Student: The target is an SCP2 domain-containing protein from an Acidimicrobiaceae bacterium.

Target sequence: MTPIGCATVVEPLTEEWVDALAAAVKDVTVPEGMGLVVEYRVDDGFSWHLVIGGGAVSVVAGTAESPEVAFCADRNTALALAGGTLDPLRAIIDGDLTIHGDPRALVTAKGLLEDIDKLFATVRPTSGAKDGPI

Starting minibinder: GKEKKRIIMEELRKIREEMSPELKELFEDFMEAFEEFVDEDEDDDDDDEEEKKQRLFMILLELLQYVRDPEIREPLEWVWDMLDDMFA

Backbone model:
């Protein structure tokens, strides 16, 4: 296992992976007045959450105190989402990704969440072209 | 559930006739999810009803991100408000 600063491959759904996600979004600017906490739960007990507020985005391992929205999936679905091989909207449509809380809270942050997802994609290994040092 | 579901379905049928070709597939996904939601409500207590409601909002949120025509957007926003009232 190589340190994140020296390696490009991070095992999904680990605290190390959450730290890599946090690093990927550390410079994102947030519109004034925007605040949102989104939790992601895996049915095996792993969780992490996204905190948008105070002009910044934070990514934190573990459960959130009072998330506006929580997304829940089994581990195989969560791995596919983290790996970028499963579209979150399709997973929701098919019932593989379920929602707790009020998804209407996502409305004003939809564009920011899409930008964050693009930055999270930089953490994923890419097939065949991933240049991570071994 | 009741008359609100029927009224919403009638509005959705009107929206379908005017939906842009680019969004028609996503709108059909919403229609199918809504029809499933309507059918389940007639079958009594179902623990997954809340999940179906949340699915509807997520698809509708996606539609509203891309719809630019106010003649389509305004009826979709009305549907959002009606669903919101049903979930209160």
């Amino acid at each position: 296992m190589t340190p994140i600063g020296c390696a490009t491959v991070v095992e999904p759904l680990t605290e190390e992976w959450v730290d890599a996600l946090a690093a990927a979004v550390k410079d994102v600017t947030v519109p004034e007045g925007m605040g949102l906490v989104v939790e992601y739960r895996v049915d095996d007990g792993f969780s992490w959450h996204l905190v948008i507020g105070g002009g910044a985005v934070s990514v934190v391992a573990g459960t959130a105190e009072s998330p506006e929205v929580a997304f829940c999936a089994d581990r195989n679905t969560a791995l596919a989402l983290a790996g970028g091989t499963l579209d979150p909207l399709r997973a929701i449509i098919d019932g593989d990704l379920t929602i707790h809380g009020d998804p209407r809270a996502l409305v004003t942050a939809k564009g920011l969440l899409e930008d964050i997802d693009k930055l999270f994609a930089t953490v994923r290994p890419t097939s065949g072209a991933k240049d991570g040092p071994i | 559930g009741k008359e609100k579901k029927r009224i919403i379905m009638e509005e959705l049928r009107k929206i379908r006739e005017e939906m842009s070709p680019e969004l028609k597939e996503l709108f059909e996904d919403f229609m199918e999810a809504f029809e499933e939601f309507v059918d389940e409500d007639e079958d009594d207590d179902d623990d997954d009803e809340e999940e179906k409601k949340q699915r509807l909002f997520m698809i509708l949120l996606e539609l509203l991100q891309y719809v630019r025509d106010p003649e389509i957007r305004e009826p979709l926003e009305w549907v959002w408000d009606m669903l919101d009232d049903m979930f209160a």

Tutor: Every structure and change in binding here is a computed prediction, not an experimental observation.

Student: What does F57->W + E62->V, in the binder's third helix, do?

Tutor: It is predicted to impair binding, so the start remains the working design. The mutations enlarge an aromatic side chain and remove a negative charge, but neither design settles into a reliable position on the target, so contacts cannot explain the difference.

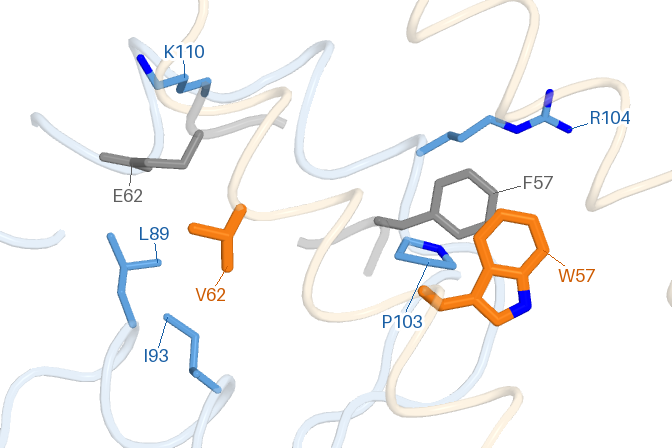
F57->W + E62->V near target L89, I93, P103, R104 and K110, with old side chains in gray, new ones in orange and target residues in blue. Only one of the repeated predictions is pictured each time, with dashes for its possible hydrogen bonds; the text counts only contacts that most of the models share.

Student: What about Y66->R + D84->S, in helices 3 and 4?

Tutor: Predicted affinity increases, and this becomes the working design. The binder now has a discernible placement, with S84 grazing target R104, while R66 finds no consistent partner. Both mutations make the acidic binder less negative, which may help, but their effects cannot be separated.

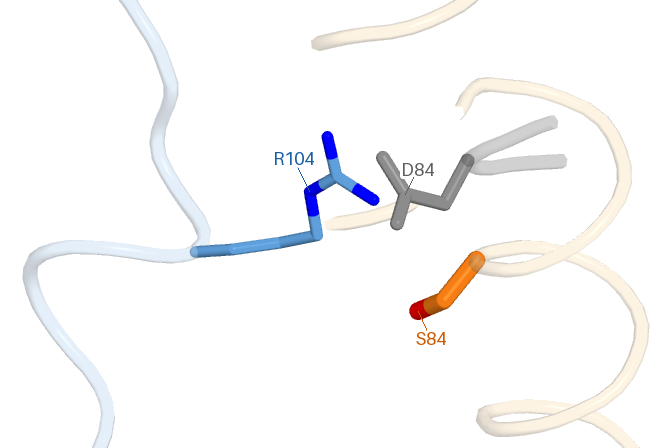
D84->S beside target R104.

Student: And F87->W, at the end of helix 4?

Tutor: It outperforms the working design in silico and is kept. Phenylalanine only brushes target R104, whereas tryptophan rests against it. The broader ring probably gives the arginine more surface to lie on.

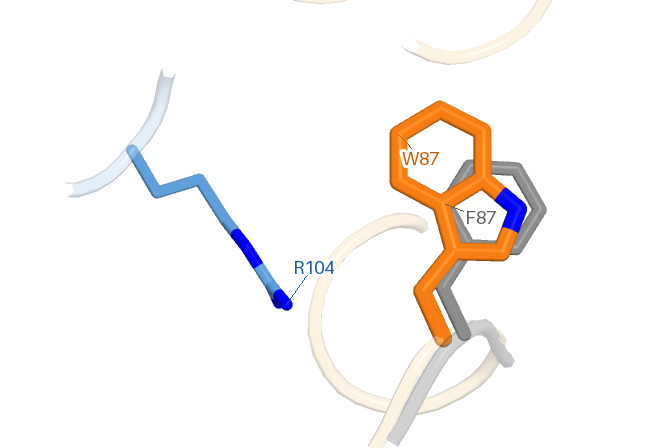
F87->W beside target R104.

Student: How does E51->L + I59->V, in helix 3, fare?

Tutor: It scores far below the working design and is dropped. Binder E51 lies against target T98 and binder I59 against target I93, but the variant has no dependable placement. Losing a charge, trimming a hydrophobic contact, or both could be responsible.

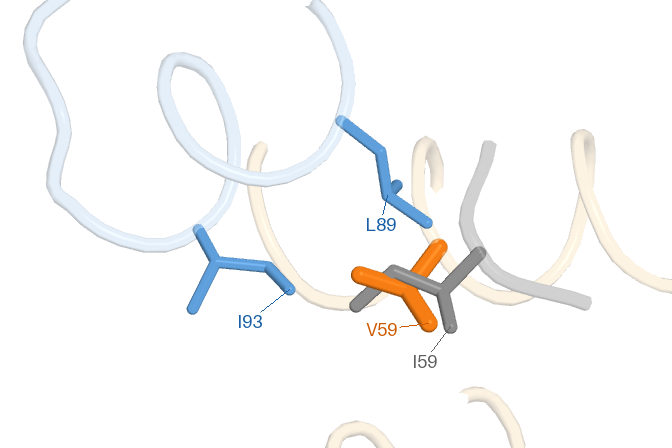
I59->V with target L89 and I93.

Student: What happens with Q54->A, in the same helix?

Tutor: It is predicted to improve binding, and we carry it forward. Alanine keeps glutamine's contacts with target I99 and P103 but gives up a hydrogen bond to the backbone of target G101. Binder E51 gains a hydrogen bond to target H100 and binder W87 meets target D102, while binder L26, R55 and S84 lose interactions. A small side chain may let the helix seat more comfortably.

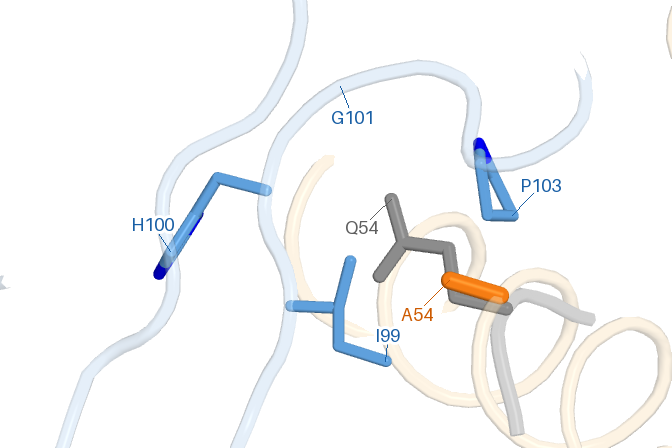
Q54->A with target I99, H100, G101 and P103.

Student: And E51->N + A54->V on top of that?

Tutor: Predicted affinity decreases sharply, so both are discarded. N51 touches target T98 instead of bonding to H100. V54 still meets target I99 and P103, and binder E50 gains a hydrogen bond to the target's G101 backbone. Branched valine may crowd the site, though the change at 51 could also be the cause.

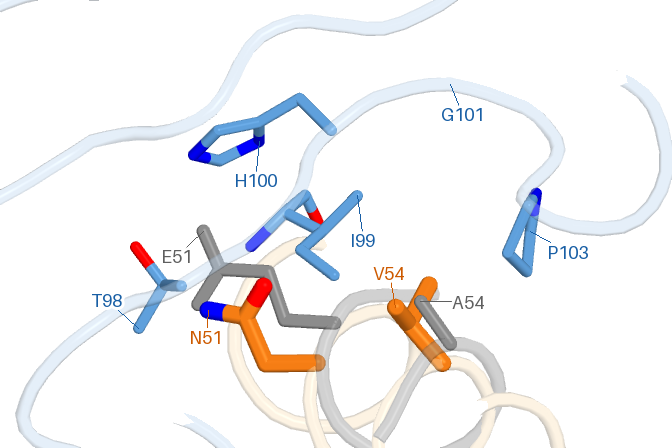
E51->N + A54->V with target T98, I99, H100, G101 and P103.

Student: What about I72->V + A88->D, in helix 4 and at the binder's tip?

Tutor: This scores above the working design and replaces it. Position 72 has no lasting target contact either way, but D88 forms a salt bridge with target R104 that alanine cannot. Binder E50 also bonds to the target's G101 backbone, and binder E51 touches target T98. The charge pair is a plausible explanation, although it is not tested alone.

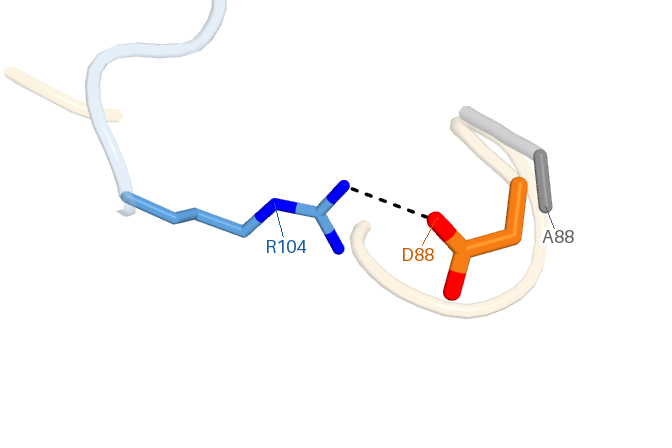
A88->D beside target R104.

Student: What comes of E50->Q + W80->Q, in helices 3 and 4?

Tutor: The pair underperforms in silico and is set aside. Binder E50's hydrogen bond to target G101 disappears, as do binder W80's contacts with target R104 and V107. Binder F57 reaches V107, but binder M58 leaves target P103 and binder S84 loses close contact with R104. Glutamine is probably a poor substitute for a broad ring, though either mutation could contribute.

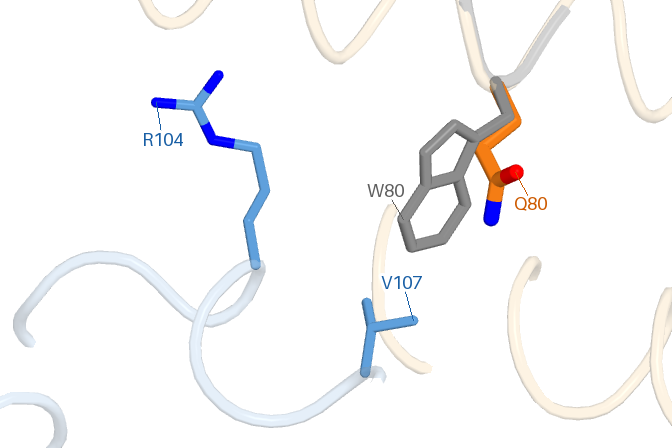
W80->Q with target R104 and V107.

Student: And E62->I alone, in helix 3?

Tutor: It is predicted to impair binding, so glutamate stays. Both side chains lie against target L89. Elsewhere, binder E25 pairs with target R90 and binder L26 meets L89, but binder E50 and E51 lose hydrogen bonds and binder F57 leaves target P103. The binder seems to shift, so a greasier residue beside a leucine is not automatically a gain.

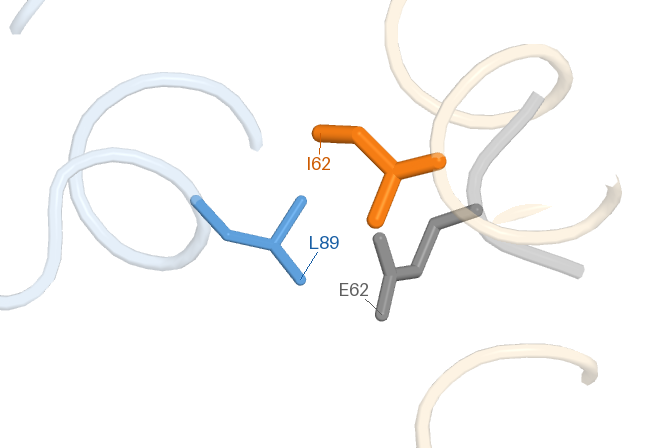
E62->I beside target L89.

Student: How about I59->A + L61->V, also in helix 3?

Tutor: Predicted affinity decreases steeply, and the variant is rejected. The original side chains touch target I93 and K110, respectively, and with both shortened the binder's position becomes uncertain. Both variants that shrink I59 fare this way, which suggests its bulk matters, but each carries a second mutation.

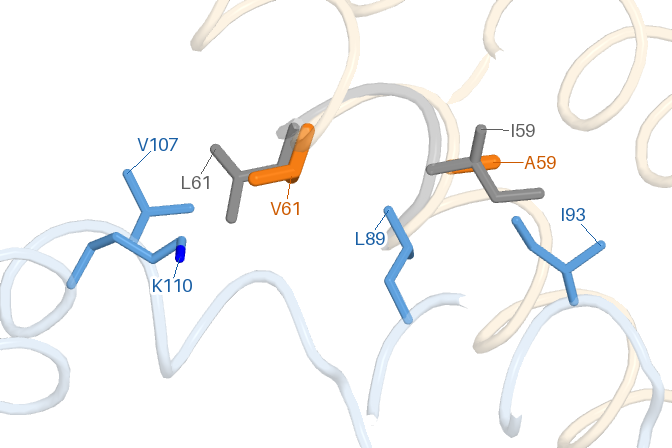
I59->A + L61->V laid onto the earlier design's pose, with target L89, I93, V107 and K110.

Student: What does F30->H, in helix 2, do?

Tutor: It scores far below the working design and is not kept. Phenylalanine makes no persistent target contact, whereas histidine touches target I93. Binder R55, I59 and L61 gain interactions too, while binder E50 and E51 lose theirs with target G101, T98 and H100. These exchanges hardly explain so large a drop. Perhaps F30 supports the binder's own core, where a polar ring would fit poorly.

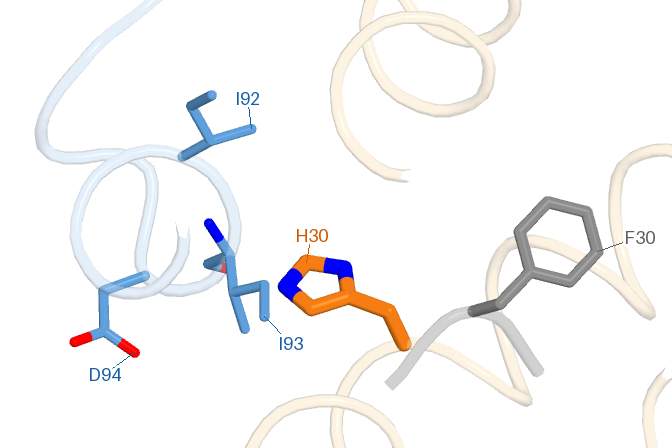
F30->H with target I92, I93 and D94.

Student: What about L26->P + A33->L in helix 2, together with helix 4's W80->F?

Tutor: The trio is predicted to improve binding and becomes the working design. P26 sits against target L89, which leucine only skims, and L33 reaches target I93, which alanine does not. F80 preserves the contacts with target R104 and V107. Binder I59 gains target L89 and I92, and binder R55 bonds to the I92 backbone, while binder E50 and E51 lose contacts. Fuller coverage of the hydrophobic patch may explain the gain, but no single mutation can be credited.

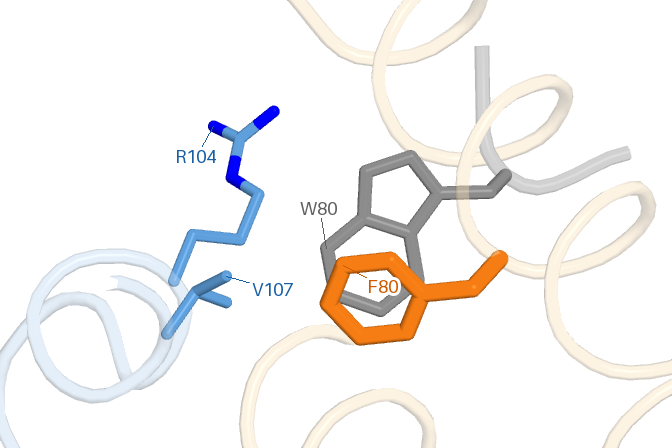
W80->F with target R104 and V107.

Student: And E51->R, back in helix 3?

Tutor: Predicted affinity is essentially unchanged, so E51 stays. Glutamate now only grazes target I99, and arginine grazes I99 and H100. The position appears peripheral enough in this design to tolerate a charge reversal.

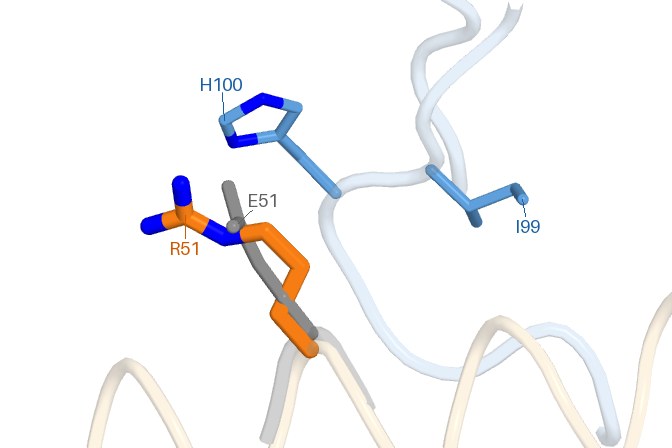
E51->R with target I99 and H100.

Student: How does P21->A + Q65->M, in helices 2 and 3, compare?

Tutor: It scores level with the working design and is not adopted. Position 21 stays clear of the target. M65 keeps glutamine's contact with target E114 and adds K110, while binder L61 trades target P103 for K110. Extra nonpolar contact along this charged edge seems to bring little.

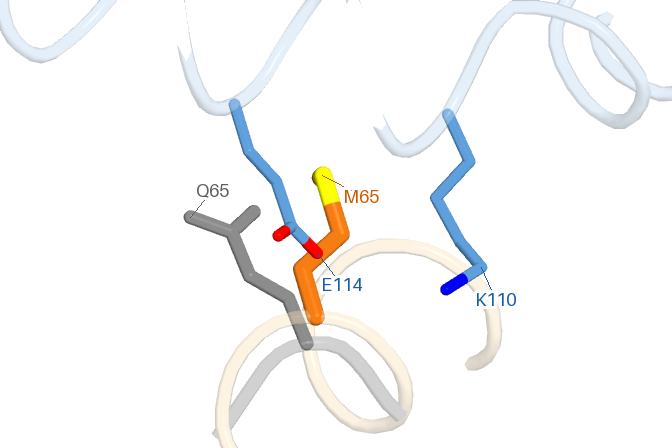
Q65->M with target K110 and E114.

Student: What about F57->L, in helix 3?

Tutor: It performs about equally in silico, and we retain F57. Leucine keeps the contact with target R104 and adds P103, but binder S84 loses a hydrogen bond to R104. An aromatic ring appears dispensable here.

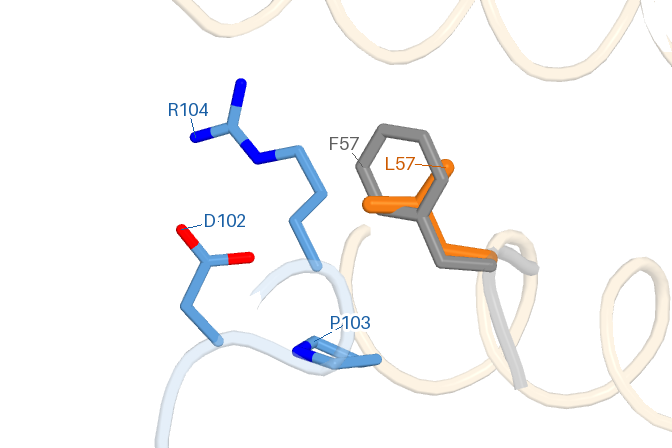
F57->L with target D102, P103 and R104.

Student: And K2->M, in helix 1?

Tutor: Predicted binding holds steady, so K2 remains. Neither side chain engages the target, which fits the lack of effect.

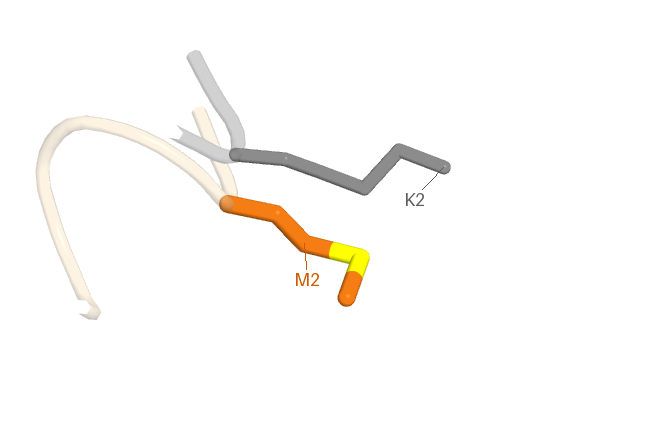
K2->M, with no target residue close enough to be drawn.

Student: What happens with R55->Y, in helix 3?

Tutor: Predicted affinity decreases, and arginine stays. Binder R55 hydrogen-bonds to the backbone of target I92 and I93, whereas tyrosine merely leans on I92. A new contact between binder F57 and target P103 does not compensate. Arginine's long reach and multiple donors probably suit backbone carbonyls better than a rigid ring does.

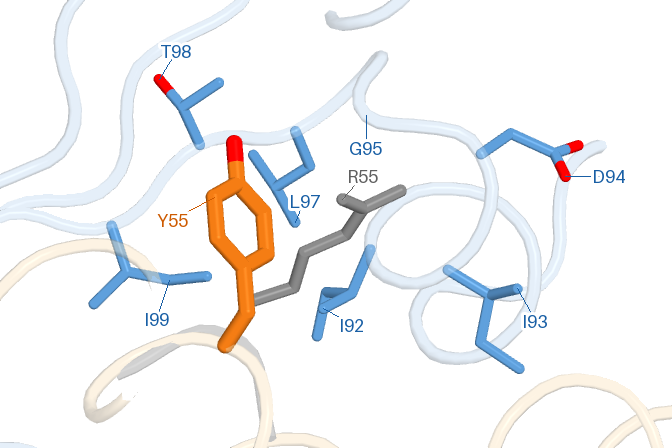
R55->Y with target I92, I93, D94, G95, L97, T98 and I99.

Student: Which design is best overall?

Tutor: The one carrying L26->P + A33->L + Q54->A + Y66->R + I72->V + W80->F + D84->S + F87->W + A88->D. It scores far above the start, and its interface is predicted with confidence.

Final sequence: GKEKKRIIMEELRKIREEMSPELKEPFEDFMELFEEFVDEDEDDDDDDEEEKKARLFMILLELLQRVRDPEVREPLEWVFDMLSDMWD

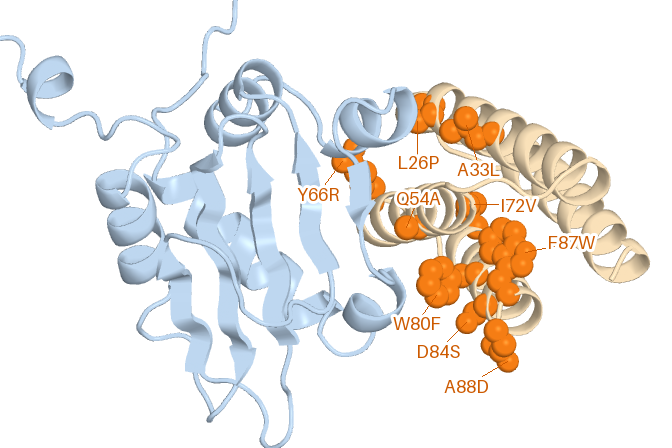
The whole final complex, with the target in pale blue, the binder in pale orange and side chains that differ from the start as orange spheres.

Student: So what does this target want from a binder?

Tutor: The predictions favor a hydrophobic center with polar anchors around it. Binder helix 3 supplies the center: M58 nestles among target F71, I92, I99, P103 and L106, I59 covers target L89, I92 and I93, and L61 and a small A54 meet target P103. From helix 2, P26 and L33 extend the cover over target L89 and I93.

Around that, binder R55 bonds to the target backbone, and binder D29 and R66 form salt bridges with target R90 and D87, respectively. Target R104 is surrounded by the binder's nonpolar F57 and F80, hydrogen-bonding S84 and acidic D88.

The predictions argue against histidine at binder position 30, tyrosine at 55 and isoleucine at 62. Less certainly, because those mutations come in pairs, they also disfavor shrinking I59 or L61, valine at 54 and glutamine at 80.